Designing a minibinder for a nuclear transport factor 2 family protein

A site that mixes oily side chains with charged and polar groups poses a chemical problem: a binder must cover the oily surface while compensating any polar group it takes away from water. Here the site belongs to a nuclear transport factor 2 family protein from Ilumatobacter sp., and the binder is a helical minibinder of 63 residues.

Target sequence: MTEHDIAAQLGIQTLYSKYCYGIDGNDPDLLAECFDADGVFAVGEREFAGHEAIRAIASRGGGRPRHHYLNLWVKEVDGNTAVSTAYFLVVDLESGQTAGYGHYDDQVRLHDDGAWRFERRQVNFHWQSEAYRSHTAAVTTTES

Starting binder: SKEEKLKRVRELIEKIKENGNYEDPEVVEAFEEAASILKELEAEGEVDPIIIAVLFAQLLVGV

Here is the predicted structure of the unmutated complex.
């Protein structure tokens, strides 16, 4: 493991934490700063490209979801790009129950300002509670 | 009309933002109606795709 690989591990950990605070804190600027200017957020059949759409993702939630990333694995580092994955767990703070869990498949890039950002984040749900799944499905599928 | 559909979607999104209880039948119905209208607008192709994307993004929760 090189010094660059160690620095990437730490920088990508910071990125994953900022995403959680951005999306949970209804902080659209923080969430958008996690992504390249033309970065892509993907969930189900839907892709959301660019900061305008990505900011909008943070405009909802009202403080109920709480995201946790776990088991970050930076699989490949190639200069200023990397492939990474992690598990995630979302708790609903109102009910105290699990809202959903799954894993992220990510492509990340180191920028000139020293920050790592998502070029692409793919959200892969393994399970969601019925309440959350019905809302996600309404947006992310083309089937009624 | 597309203007009436967009107005309705925006009203539904505001209703959803004001009520954070995702299990409330009124919130569930508002989500389903908003998403359905957005899919119609998307298929019709008369609204800027960026506007459609932003409105769909405002419906996401727990992602």
């Amino acid at each position: 493991m090189t010094e660059h690989d160690i620095a990437a591990q730490l920088g990508i950990q910071t990125l994953y934490s900022k995403y959680c605070y951005g999306i949970d804190g209804n902080d659209p600027d923080l969430l958008a700063e996690c992504f390249d200017a033309d970065g892509v957020f993907a969930v189900g059949e839907r892709e959301f490209a660019g900061h305008e759409a990505i900011r909008a993702i943070a405009s909802r939630g009202g403080g109920r979801p709480r995201h946790h990333y776990l088991n970050l694995w930076v699989k490949e580092v190639d200069g200023n790009t990397a492939v990474s994955t992690a598990y995630f767990l979302v708790v609903d703070l109102e009910s105290g129950q699990t809202a959903g869990y799954g894993h992220y498949d990510d492509q990340v890039r180191l920028h000139d300002d020293g920050a790592w950002r998502f070029e692409r984040r793919q959200v892969n749900f393994h399970w969601q509670s019925e309440a959350y799944r019905s809302h996600t499905a309404a947006v992310t599928t083309t089937e009624s | 009309s597309k203007e009436e559909k967009l107005k309705r979607v925006r009203e539904l999104i505001e209703k959803i933002k004001e009520n954070g209880n995702y299990e409330d039948p009124e919130v569930v119905e508002a989500f389903e109606e908003a998403a359905s209208i957005l899919k119609e607008l998307e298929a019709e192709g008369e609204v800027d795709p960026i506007i459609i994307a932003v409105l769909f993004a405002q419906l996401l929760v727990g992602v």

Nothing here is measured; structures and outcomes alike are computational predictions. Each trial edits the current lead, initially the starting binder. Target residues are always labelled as such, and all others belong to the binder.

Q: Rate aspartate in place of Phe31 and of Glu42, with tryptophan in place of Leu60: helps, hurts, or neutral?

A: Hurts predicted binding badly. In the current lead, Phe31 rests against target Arg60 and His135, Glu42 forms a salt bridge with target Arg46, and loop residue Leu60 nestles among target Val43, Phe48, Ile57 and Val139. The variant cannot be placed reliably, so crowding by tryptophan is only one possible cause.

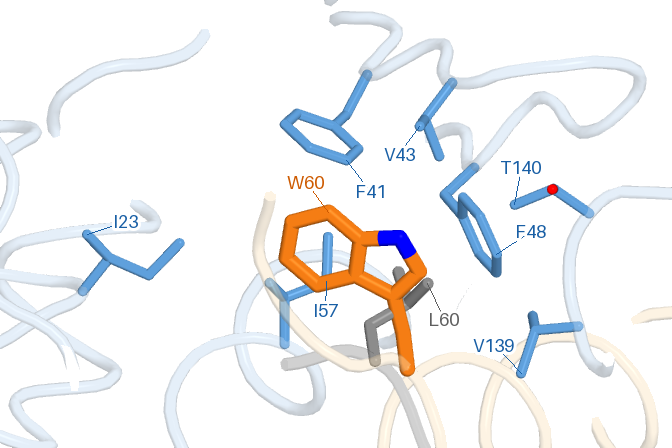
Tryptophan (orange) in place of Leu60 (gray), overlaid on the earlier pose, with target Phe48, Ile57 and Val139 (blue). Only one of the repeated predictions is pictured each time, with dashes for its possible hydrogen bonds; the discussion ignores those that don't recur across predictions.

Q: In what direction, if any, would leucine in place of Lys17, Ala57 and Gly62 move binding?

A: Sharply downward, by prediction. Ala57, on helix 3, fits against target Phe48, Ala56 and Ile57, while the other two only graze the target. Leucine may be too large at 57 or 62, but no dependable structure emerges to show it.

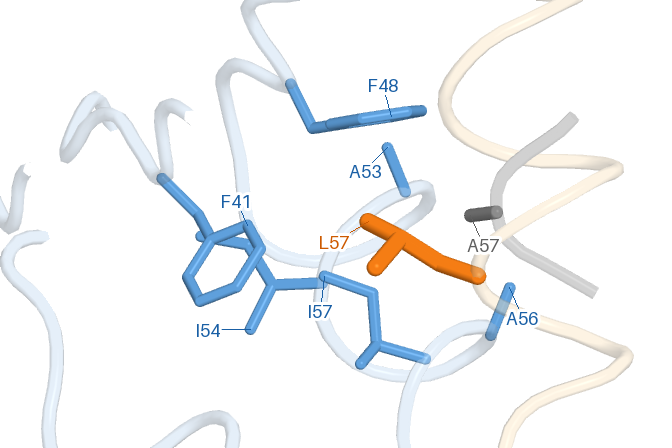
Leucine in place of Ala57, overlaid on the earlier pose, with target Phe48, Ala56 and Ile57.

Q: Does glutamine in place of Ile50, with phenylalanine in place of Gln58, make this a better binder?

A: Yes, it is predicted to, and this becomes the current lead. Both helix 3 positions previously made only glancing contact. Now Gln50 hydrogen-bonds to the backbone of target Ala49, and Phe58 lays its ring against target Ala56 and Ser59. Either the polar anchor or the broader packing could account for the gain.

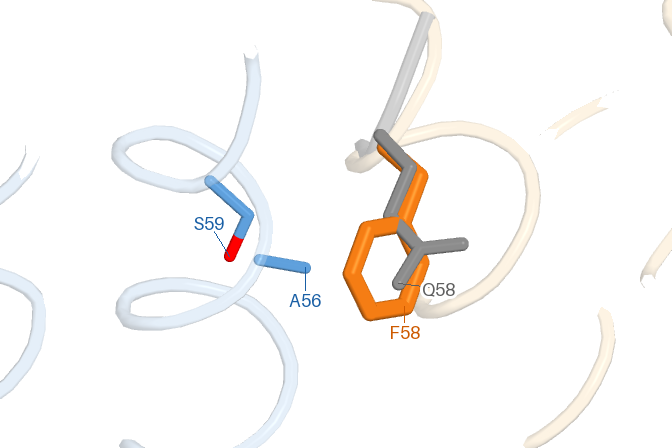
Phenylalanine in place of Gln58, with target Ala56 and Ser59.

Q: With glutamine in place of Glu42 and threonine in place of Val63, would binding suffer?

A: Yes, predicted binding suffers greatly. On helix 2, the salt bridge to target Arg46 becomes an ordinary hydrogen bond. At the chain's end, Thr63 keeps valine's contacts and adds target His67 and Val123, but brings a hydroxyl near target Phe41 and Phe125. Lost charge pairing or buried polarity may outweigh the extra contacts.

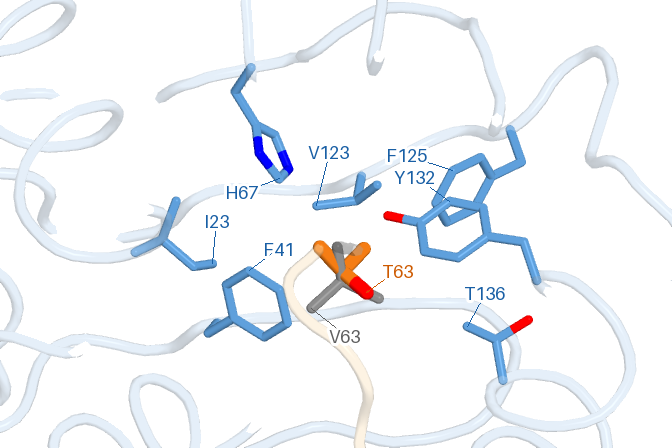
Threonine in place of Val63, with target Phe41, His67, Val123 and Phe125.

Q: Rate arginine in place of Val54, glutamate in place of Leu60 and threonine in place of Gly62: helps, hurts, or neutral?

A: Hurts severely, in the model. Val54 normally meets target Glu52 and Ala53, and Leu60 meets target Phe48, Ile57 and Val139. A carboxylate in that oily patch is a likely liability, though the variant's position is too uncertain to tell.

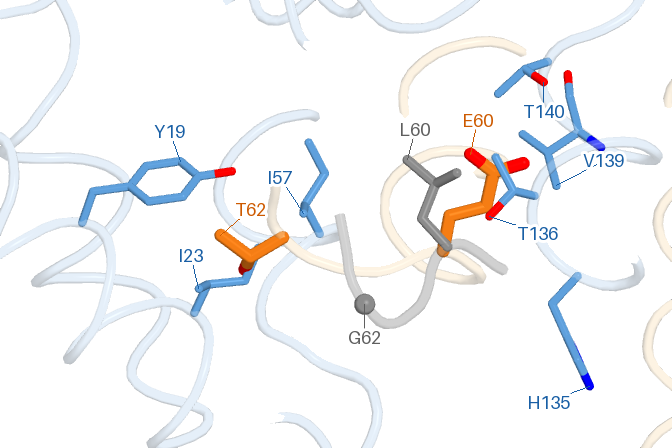
Glutamate in place of Leu60 and threonine in place of Gly62, overlaid on the earlier pose, with target Tyr19, Ile57 and Val139.

Q: Which way, if any, would isoleucine in place of Val28, threonine in place of Phe31 and proline in place of Val61 move binding?

A: Upward, as computed, and all three edits are kept. On helix 2, Ile28 reaches target Ala131, Ser134 and His135, and Thr31 trades wider packing for a hydrogen bond to that histidine. Pro61 lies against target Tyr132, His135 and Thr136, with a backbone hydrogen bond to the tyrosine, and may stiffen the binder's tail. Together they appear to fit this target helix better.

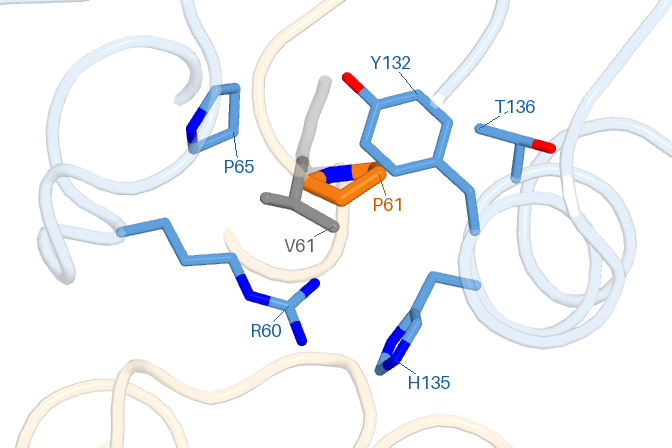
Proline in place of Val61, with target Tyr132, His135 and Thr136.

Q: Does leucine in place of Glu32, with serine in place of Ala53, make a better binder?

A: Yes, by prediction, and this becomes the current lead. Both positions only skim the target, before and after, so their contacts do not explain the gain. Elsewhere, Lys17 settles against target Arg60 and Asn21 against target Arg64, while Pro61 loses its hydrogen bond.

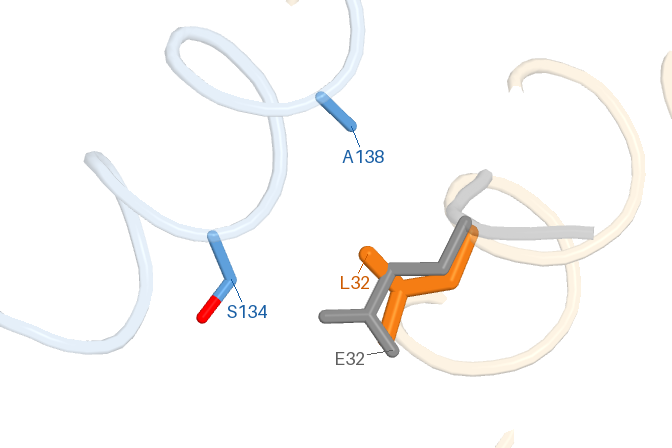
Leucine in place of Glu32, with target Ser134 and Ala138.

Q: With valine in place of Leu32 and leucine in place of Ala35, would binding suffer?

A: Yes, a large loss is predicted. Leu35 extends from target Ala138 to target Val139, but Val32 makes no lasting contact and Thr31 loses its hydrogen bond to target His135. Added bulk may shift helix 2 out of its fit.

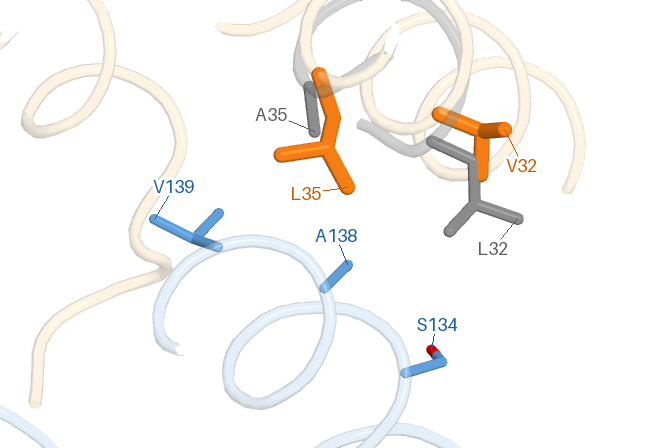
Leucine in place of Ala35 and valine in place of Leu32, with target Ser134, Ala138 and Val139.

Q: Rate arginine in place of Glu42, with asparagine in place of Ser53: helps, hurts, or neutral?

A: Hurts modelled binding. Arg42 sets a positive charge beside target Arg46, replacing attraction with repulsion. That seems the likelier cause, since position 53 stays at the fringe of the interface.

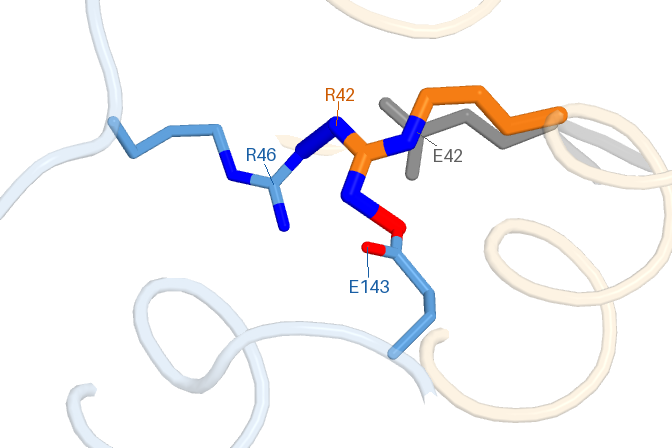
Arginine in place of Glu42, with target Arg46 and Glu143.

Q: In what direction, if any, would aspartate in place of Thr31 and glycine in place of Ala57 move binding?

A: Far downward, by prediction. Thr31's hydrogen bond to target His135 and Ala57's packing against target Phe48 and Ala56 are both at stake. Glycine removes that methyl group and may loosen helix 3, although no credible bound arrangement is found.

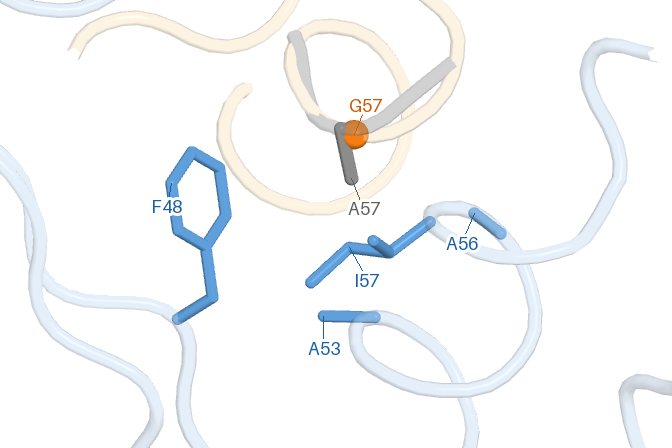
Glycine in place of Ala57, overlaid on the earlier pose, with target Phe48, Ala53 and Ala56.

Q: Do isoleucine in place of Ser53 and serine in place of both Phe58 and Gly62 make a better binder?

A: No, a much worse one is predicted. Ile53 gains packing with target Phe48, but Ser58 gives up most of the ring's contact. Ser62 meets target Pro65 and loses the backbone hydrogen bond to target His67 that glycine makes in the current lead. Helix 1 also stops packing against target Arg60, so several losses may add up.

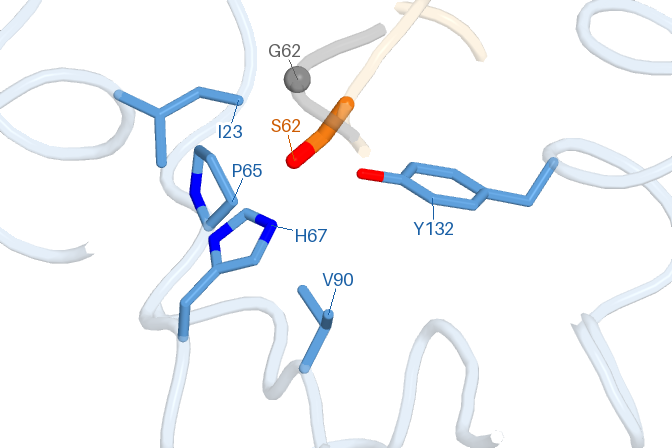
Serine in place of Gly62, with target Pro65, His67 and Tyr132.

Q: With methionine in place of Lys17 and tyrosine in place of Glu42, would binding suffer?

A: Yes, computed binding falls steeply. Position 17, on helix 1, switches from target Arg60 to target Ser59, and Tyr42 finds no stable partner. The missing salt bridge to target Arg46 is again a plausible cause.

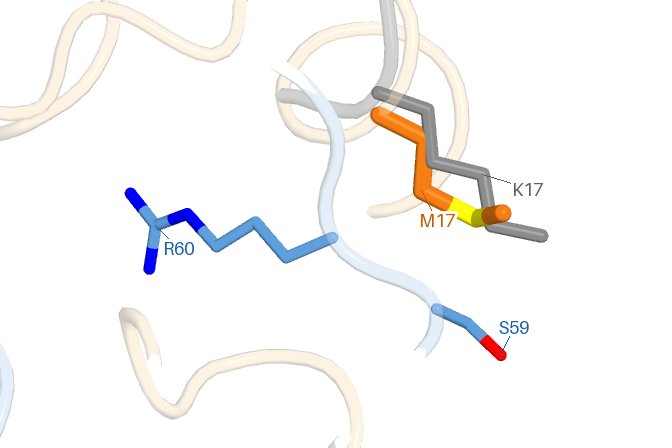
Methionine in place of Lys17, with target Ser59 and Arg60.

Q: Rate alanine in place of Glu23, leucine in place of Ala57 and glutamate in place of Val63: helps, hurts, or neutral?

A: Hurts predicted binding greatly. The edits remove a loop's salt bridge to target Arg64, add bulk beside target Phe48, and put a charged side chain where valine meets target Phe41 and Phe125. Any could be responsible, and the modelled complex is too uncertain to decide.

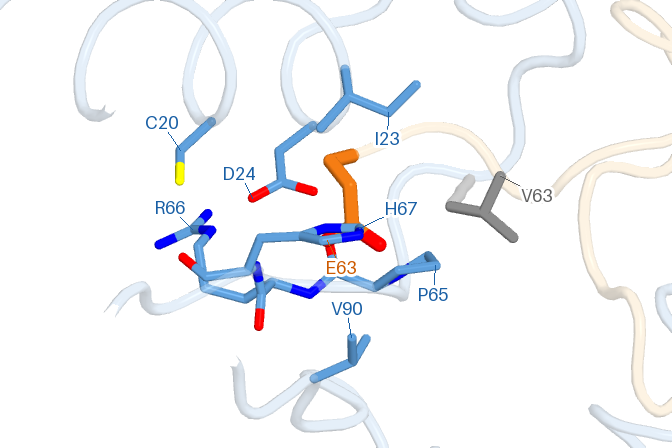
Glutamate in place of Val63, overlaid on the earlier pose, with target Ile23, Asp24 and His67.

Q: Which way, if any, would valine in place of Ile28, glutamine in place of Leu32 and threonine in place of Ala35 move binding?

A: Downward, in the prediction. Val28 merely brushes target His135 and Gln32 has no consistent contact, while Thr35 stays on target Ala138. Thinner packing along this target helix probably contributes.

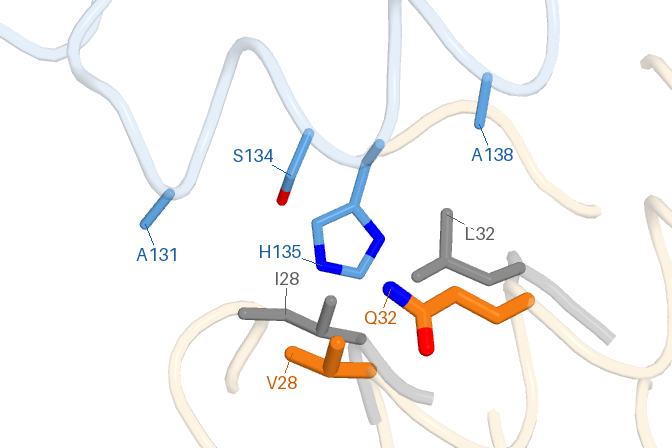
Valine in place of Ile28 and glutamine in place of Leu32, with target Ala131, Ser134, His135 and Ala138.

Q: Does methionine in place of Ala35, with valine in place of Phe56, make a better binder?

A: No, a worse one is expected. Val56, on helix 3, retains target Arg46 and Phe48 but loses target Val139. Met35 picks that residue up, yet Lys39 loses its hydrogen bond to the backbone of target Ala138. Moving bulk between the helices seems a poor exchange.

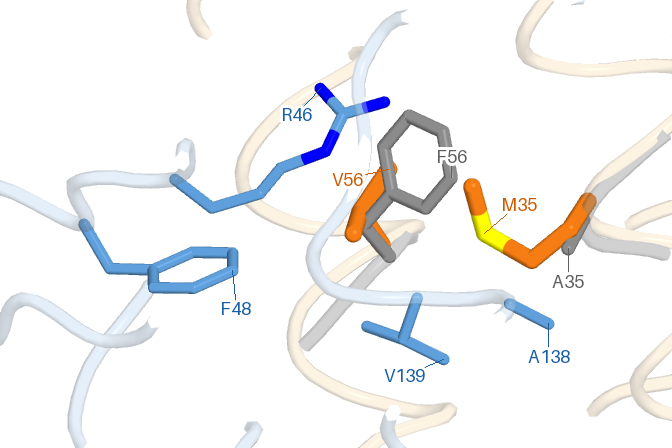
Valine in place of Phe56 and methionine in place of Ala35, with target Arg46, Phe48, Ala138 and Val139.

Q: With arginine in place of Tyr22 and asparagine in place of Pro61, would binding suffer?

A: Yes, heavily, as modelled. Loop residue Tyr22 hydrogen-bonds to target Asp92 and, like Pro61, leans on target Tyr132 and His135. Flexible polar side chains may be poor substitutes for these rings, but the variant has no trustworthy placement.

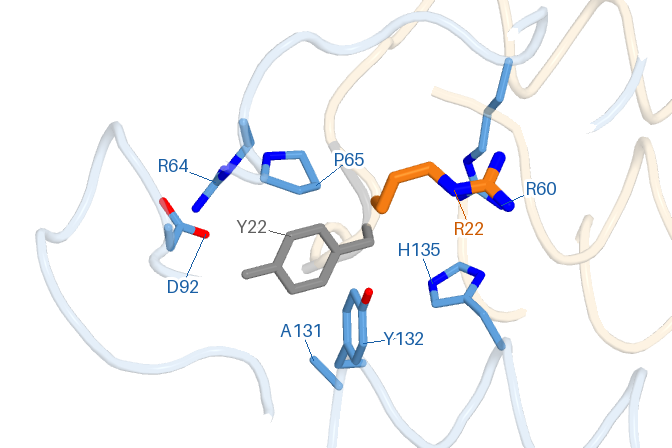
Arginine in place of Tyr22, overlaid on the earlier pose, with target Arg64, Asp92, Tyr132 and His135.

The best design overall carries Ile28, Thr31, Leu32, Gln50, Ser53, Phe58 and Pro61, and is predicted to bind far better than the start.

Final binder: SKEEKLKRVRELIEKIKENGNYEDPEVIEATLEAASILKELEAEGEVDPQIISVLFAFLLPGV

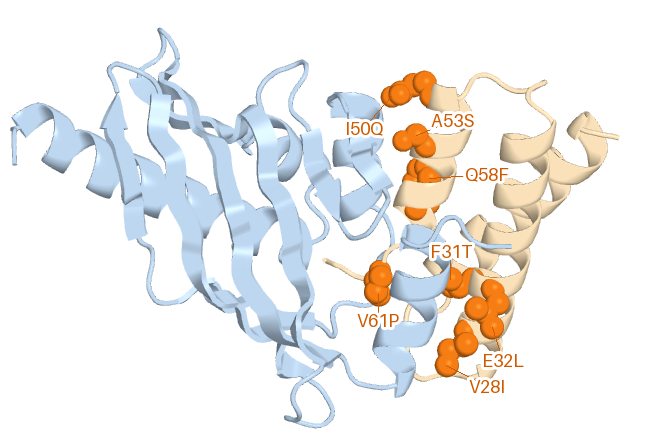
The final complex, with the target pale blue, the binder pale orange and the changed side chains as orange spheres.

Because edits always come in groups, each position's preference is an inference. The predictions favor a nonpolar centre: aromatic Phe56, small Ala57 and aliphatic Leu60 around target Phe48, a ring at 58 over target Ala56, and Val63 against target Phe41 and Phe125. Around target His135 they favor aromatic Tyr22, branched Ile28, hydrogen-bonding Thr31 and rigid Pro61. The favored polar anchors are Glu42 opposite target Arg46, with Lys39 and Gln50 bonding to the target's backbone.

The predictions disfavor designs that replace Glu42, enlarge Ala35 or Gly62, resize Ala57, strip the rings from 22, 56 or 58, put tryptophan or glutamate at 60, or make position 63 polar.